User: The target is a RES domain-containing protein from Shewanella: MKLYRIVSKQYVDSAWNGQGAAMYGGRWNSLGVPMVYTSPTLSLAILEVLVHLNSPRRFDNFVTLELELPESELMMLPQSELAEGWRYNEIMSRGLGDSFIESESAAGLMVPSFIVPLEHNVLVNPSNPVVIESVKNAVDLKYQIDPRLI

The starting minibinder is: EAPEETPESRARWRKRRKEAKEYGDPSHFAAQDPEYMRRLMNTPEMRAYRERMRRLFREQWYGPDGRPRRRR

Modelled complex:
Amino acid sequence: MKLYRIVSKQYVDSAWNGQGAAMYGGRWNSLGVPMVYTSPTLSLAILEVLVHLNSPRRFDNFVTLELELPESELMMLPQSELAEGWRYNEIMSRGLGDSFIESESAAGLMVPSFIVPLEHNVLVNPSNPVVIESVKNAVDLKYQIDPRLI
Amino acid sequence: EAPEETPESRARWRKRRKEAKEYGDPSHFAAQDPEYMRRLMNTPEMRAYRERMRRLFREQWYGPDGRPRRRR
């Protein structure tokens, strides 16, 4: 399964180690918990970046990265574990993501997108042995996001 | 018990948010006050929730006995 991640050019060297998420916290992780955020489609990855641009930034400062993980190494978050209002309960979503990392289970966890809740993003555990091996073959697609989307 | 927001907490939150957006994947980094988050993540309720979820993920992946089911 191909997974996409869009990052600033200055952080490409740390794109797959989860240190950004650990340093600043994320939607599904607490401070100190390394996590890599990916999307299963390039279009969803683009939307995830667009909704958080607060200033006129140009996409020419971003790179589009691709990682391939075997689908057999991914796990689906059970829908029964999502409480009503989960989109507005950051403490629970972070607790859930932290628990996934701490469980040392699958390479990735499929979770609903906050932007497009009928679709999934994939939380990737950078410490998972399969991820460490797969990252060696990760690629820069050299794809530039269409500037009309800004 | 939600902690009260203070001027220092708001300033830390704004700085955190700015840093997270500049790191290069702003869609997934929610900047938050570390002291606020630490208190909320360490309540007995949240510890019990995290323990239950960790066990659920392990059982889903390894089975009830914790034995690997997907390893080769």

Where do they meet?

Expert: The binder's first helix and following loop lie against the target's Y11, G20 and Y24. Its second helix covers the target's I91 and R94, and its third follows a largely hydrophobic patch around M75, L96 and F100. All structures and binding effects here are computed estimates, which only experiments could confirm. Each mutant is compared with the parent, the best design so far.

User: After A30P/Q32Y/M37E, does predicted binding go down?

Expert: No, it goes up, and this mutant becomes the parent. In the second helix, E37 keeps methionine's packing on the target's I91 and adds a salt bridge to R94, despite the like-charged E90 nearby. That may outweigh the loop's lost contacts with the target's G26 and E90, but no edit is tested alone.

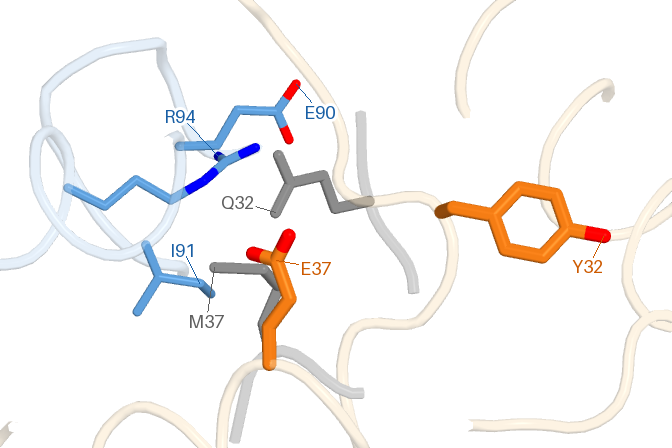
M37E and Q32Y near the target's E90, I91 and R94, with old side chains gray, new ones orange and target residues blue. Each close-up shows one of several predicted models, with close polar atoms joined by dashes; the text counts only contacts that most of the models share.

User: Should R16H/F29V/R50L bind worse than the parent?

Expert: Yes, it is predicted to be worse. In the loop, V29 loses phenylalanine's packing on the target's R27 and E90 and a backbone hydrogen bond to G25. In the third helix, uncharged L50 gives up salt bridges to the target's D98 and E102. Either loss could matter; the binder's R16 hardly made contact.

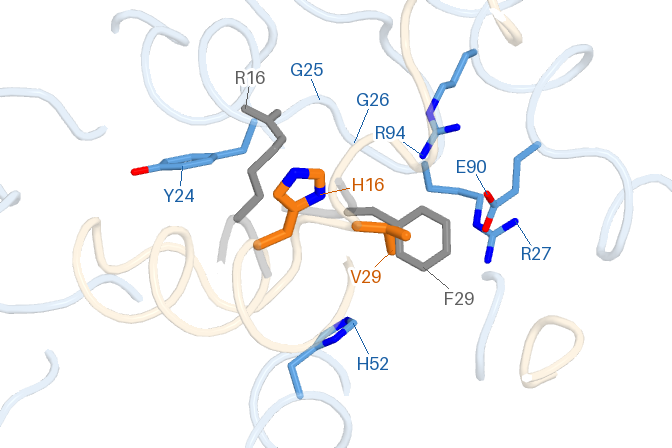
F29V and R16H with the target's Y24, G25, R27 and E90.

User: What's the predicted binding outcome of E19A/E22N/E37R?

Expert: A reduction. R37 pairs with the target's E90 but now faces the like-charged R94. A19 loses glutamate's packing on the target's Y24, and the pose shifts, costing other first-helix contacts too, so the charge reversal may not be the only cause.

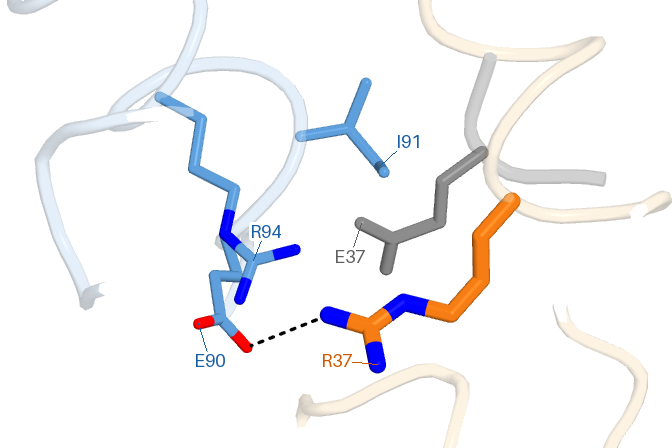
E37R beside the target's E90, I91 and R94.

User: Explain what H28F/F29Y does to binding.

Expert: It leaves predicted binding essentially unchanged, so the parent stays. F28 trades histidine's hydrogen bonds to the target's backbone at G20 and A21 for added packing on A21. Y29 keeps phenylalanine's contacts, and its new hydrogen bond to the target's E90 brings no evident gain.

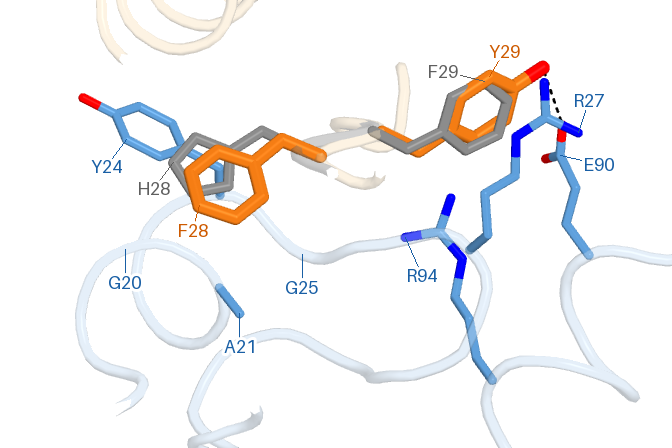
F29Y and H28F near the target's G20, A21, Y24 and E90.

User: Would E22R/M46F/Y49R outcompete the parent?

Expert: No, it is expected to lose. In the third helix, F46 and R49 both pack on the target's M92, while R22 finds no lasting partner. The local contacts explain little, but the pose shifts and the binder's A20 and Y23 lose first-helix packing.

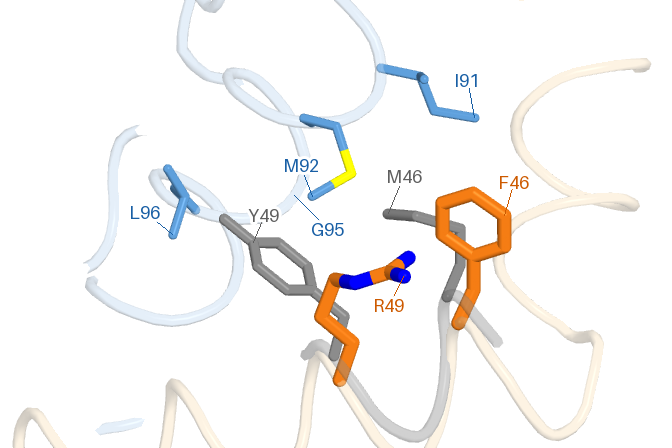
M46F and Y49R near the target's I91, M92 and G95.

User: Does predicted binding drop with L40F/M41L?

Expert: Yes, it drops. Both second-helix residues still touch the target's I91, but L41 lacks methionine's reach to R94 and G95, and the binder's M46 comes off I91. The bulkier F40 may crowd this patch, though the two effects aren't separated.

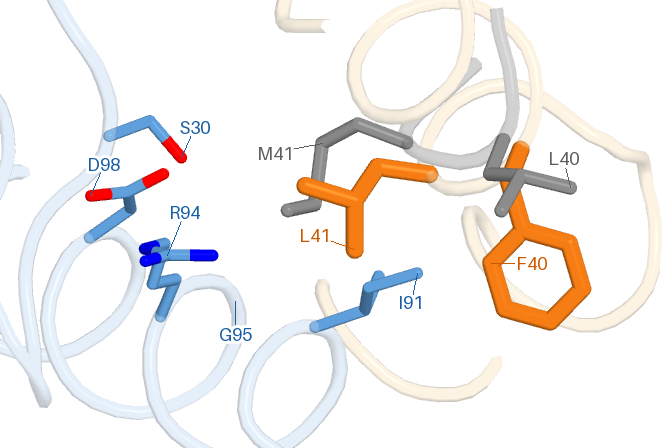
M41L and L40F beside the target's I91, R94 and G95.

User: Is R16L/F29N/M41I likely to bind worse than the parent?

Expert: Yes, the prediction is worse. N29 loses phenylalanine's packing and backbone hydrogen bonds, I41 only grazes the target's I91, and L16 has no steady partner. The pose shifts, plausibly because the loop and second helix loosen together.

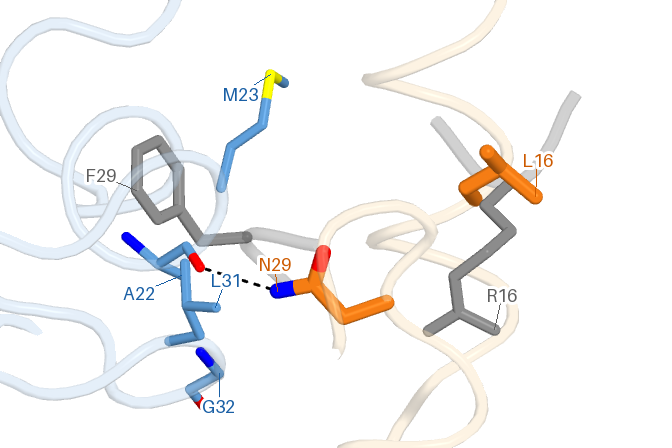
F29N and R16L near the target's A22, M23, L31 and G32, with the old binder laid onto the new pose.

User: What outcome is computed for E37S/F57I?

Expert: A large reduction, with no reliable pose from which to read new contacts. In the parent, third-helix F57 sits among the target's M75, L77, L96, S99, F100 and L109. Smaller, branched isoleucine probably fills that pocket poorly, and serine cannot replace the salt bridge of the binder's E37.

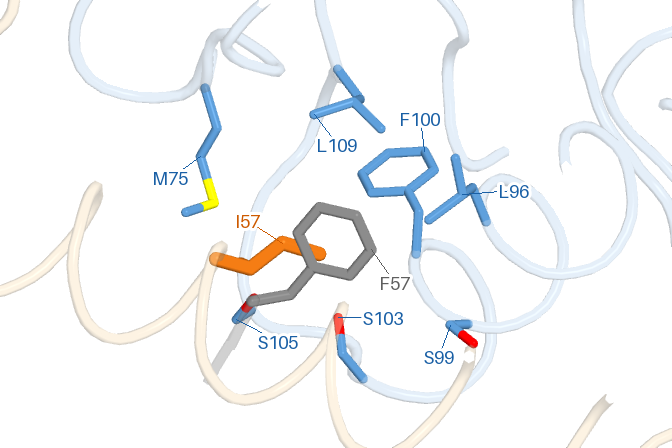
F57I with the target's M75, L96, F100 and L109.

User: What does A20Q/G24A/M41E do to binding?

Expert: It impairs predicted binding. E41 gains a salt bridge to the target's R94, but Q20 loses the packing on Y24, and A24 loses glycine's backbone hydrogen bond to S8. The pose shifts and the binder's Y23 loses its packing, suggesting little room for larger side chains here.

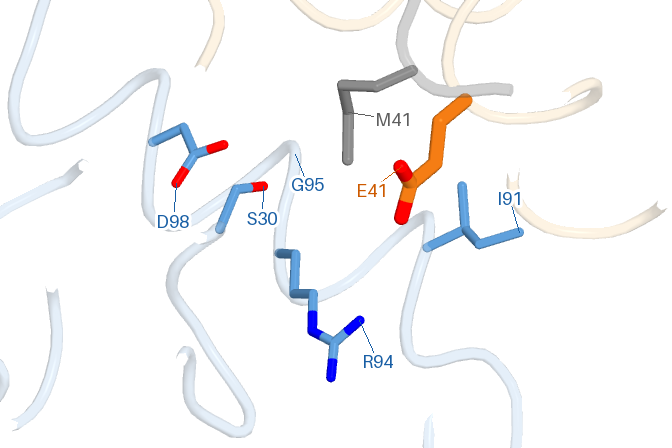
M41E beside the target's I91, R94 and G95.

User: Could E37Y/F57I/W61M outcompete the parent?

Expert: No, it is predicted to lose by a wide margin, in a different pose. I57 touches only the target's M75 and S105, Y37 trades the R94 salt bridge for packing on V33, and M61 keeps most of tryptophan's contacts. Both F57I mutants fare very poorly, though both also remove the binder's E37.

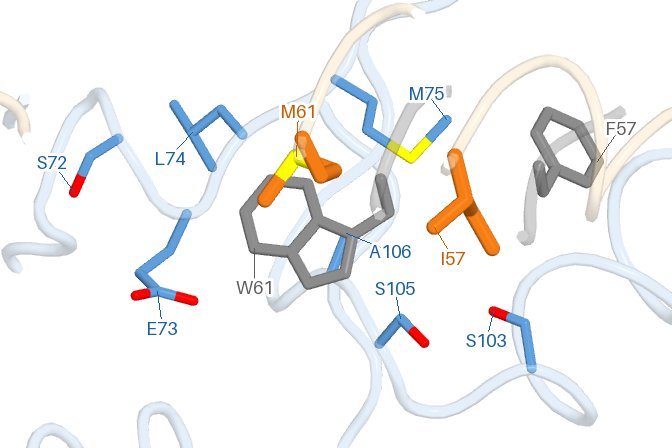
F57I and W61M near the target's E73, M75, S105 and A106.

User: After S27V/M41E, is binding expected to fall?

Expert: Yes, it falls in the prediction. V27 loses serine's contact with the target's Y37, and neighboring loop contacts go too. E41 forms no salt bridge this time and just brushes the target's I91, so glutamate seems an unreliable substitute for methionine's packing.

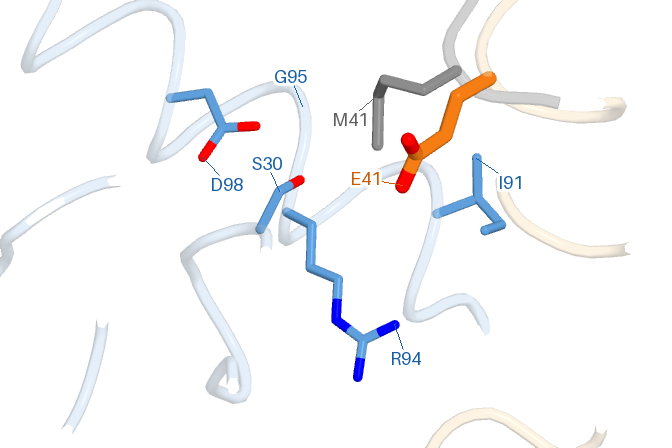
M41E near the target's S30, I91 and R94.

User: Should S27W/F29T/W61R bind worse than the parent?

Expert: No, the estimate is about the same, and the parent stays. W27 extends its packing to the target's E48 and N121. T29 keeps the backbone bond to the target's G25 and replaces ring packing with hydrogen bonds, while R61 forms a salt bridge with E73. Polar contacts may be compensating for the two lost rings.

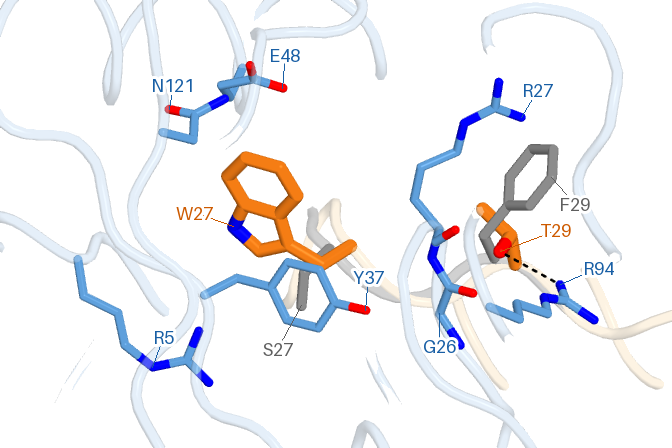
F29T and S27W with the target's G26, R27, Y37, E48 and R94.

User: What's the modelled outcome of K21M/E37R?

Expert: A reduction. First-helix M21 gains packing on the target's H52 and L53, but R37 has no salt bridge and scarcely reaches I91, and some loop contacts disappear. Both E37R mutants lose, consistent with a preference for acid beside the target's R94.

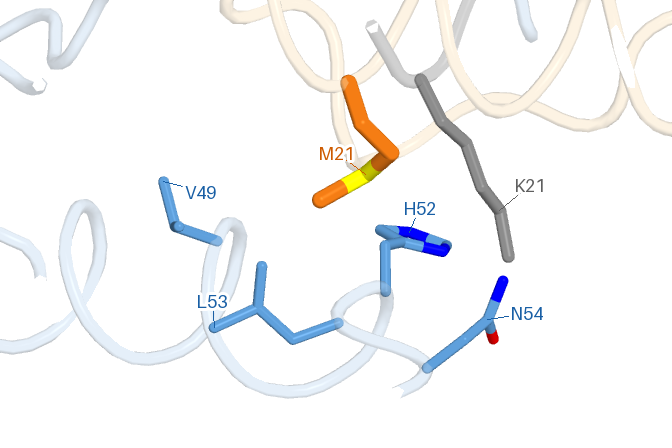
K21M near the target's V49, H52 and L53.

User: Explain the effect of A31D/M53R on binding.

Expert: It weakens predicted binding. Third-helix R53 keeps the packing on the target's E81 and L96 and adds a salt bridge to E81, while D31 finds no partner. The pose shifts and the binder's G24 and H28 lose contacts. A charge against the target's L96 may be costly, or D31 may disturb the loop.

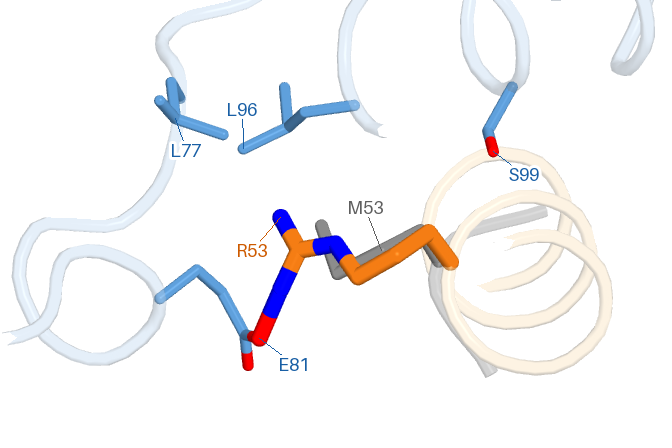
M53R beside the target's L77, E81 and L96.

User: Would H28L/M53F outcompete the parent?

Expert: Yes, the prediction says it would, and it becomes the parent. L28 packs on the target's G20 and Y24 without histidine's hydrogen bonds. F53 keeps methionine's partners, and the binder's nearby Y49 gains contacts with the target's M92 and G95. Better hydrophobic fit is plausible, though neither edit can take sole credit.

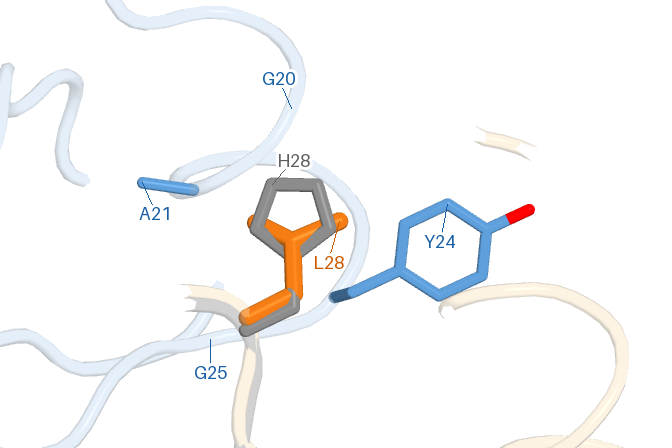
H28L against the target's G20, A21 and Y24.

User: Does predicted binding go down after E19R/E37W/R52W?

Expert: Yes, sharply, and no dependable pose emerges. The edits remove the parent's salt bridges to the target's R94 and E81, and replace a residue that packs on Y24. Losing both charge pairs for bulky rings is a plausible cause.

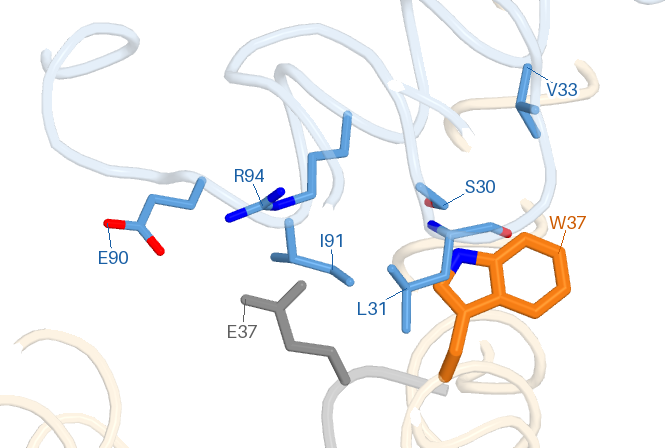
E37W near the target's E90, I91 and R94, with the mutant laid onto the parent's pose.

User: Is Y23F/S27Y expected to bind worse than the parent?

Expert: No, about the same, so it is not kept. F23 retains the packing on the target's Y11, G20 and Y24, suggesting the hydroxyl is dispensable. Y27 adds many contacts, including hydrogen bonds to the target's E48 and N121, perhaps offset by packing lost at the binder's D25 and L28.

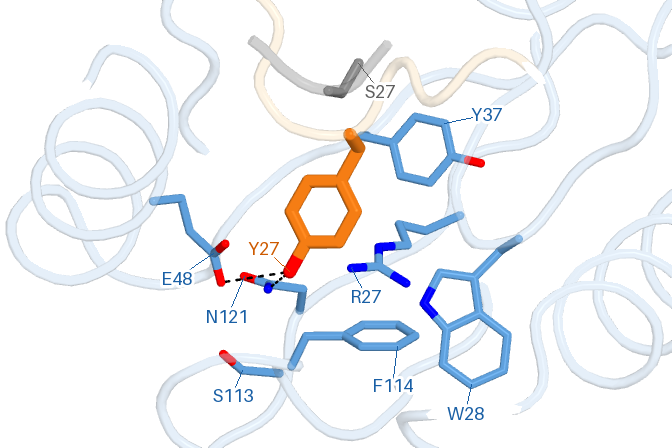
S27Y among the target's R27, W28, Y37, E48 and N121.

User: What's the predicted outcome of R38E/M41L?

Expert: No meaningful shift, so the parent stays. The binder's position 38 has no lasting contact either way, and L41 again keeps only the target's I91. Leucine is tolerated here, which hints that L40F drove the earlier L40F/M41L loss.

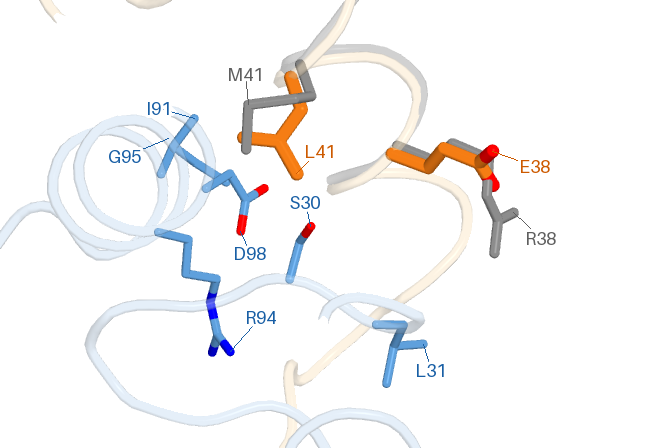
M41L and R38E near the target's I91, R94 and G95.

User: Which design comes out best, and what does this target want?

Expert: The best carries H28L/A30P/Q32Y/M37E/M53F and is predicted to bind far better than the start: EAPEETPESRARWRKRRKEAKEYGDPSLFPAYDPEYERRLMNTPEMRAYRERFRRLFREQWYGPDGRPRRRR

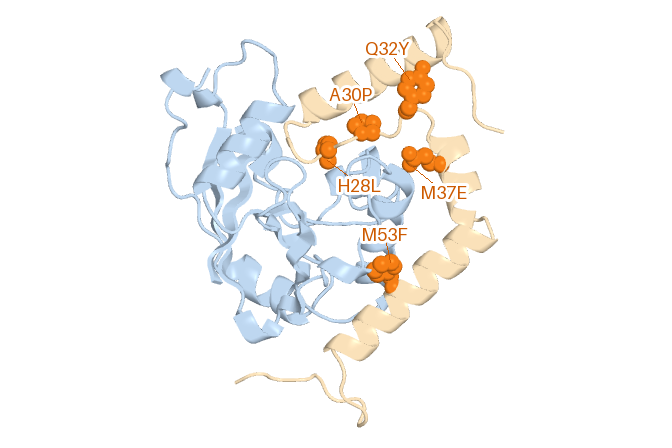
The final complex, target pale blue and binder pale orange, with side chains that differ from the start as orange spheres.

Since edits always come in groups, single-position preferences are inferences. The predictions favor phenylalanine at binder position 57 in the target's M75/L96/F100 pocket, a hydrophobic residue at 53, and glutamate at 37 beside the target's R94. They favor nonpolar binder residues at 40 and 41 over the target's I91, and keeping R50 and R52 opposite its E102 and E81.

Around the target's Y24, they favor an aromatic at binder position 23, small residues at 20 and 24, and leucine at 28. At 29, phenylalanine, tyrosine and threonine all keep the backbone bond to the target's G25 and appear acceptable. They disfavor shrinking the binder's F57, replacing E37, putting charge at 41 or 53, and pose shifts that strip Y23 of its packing.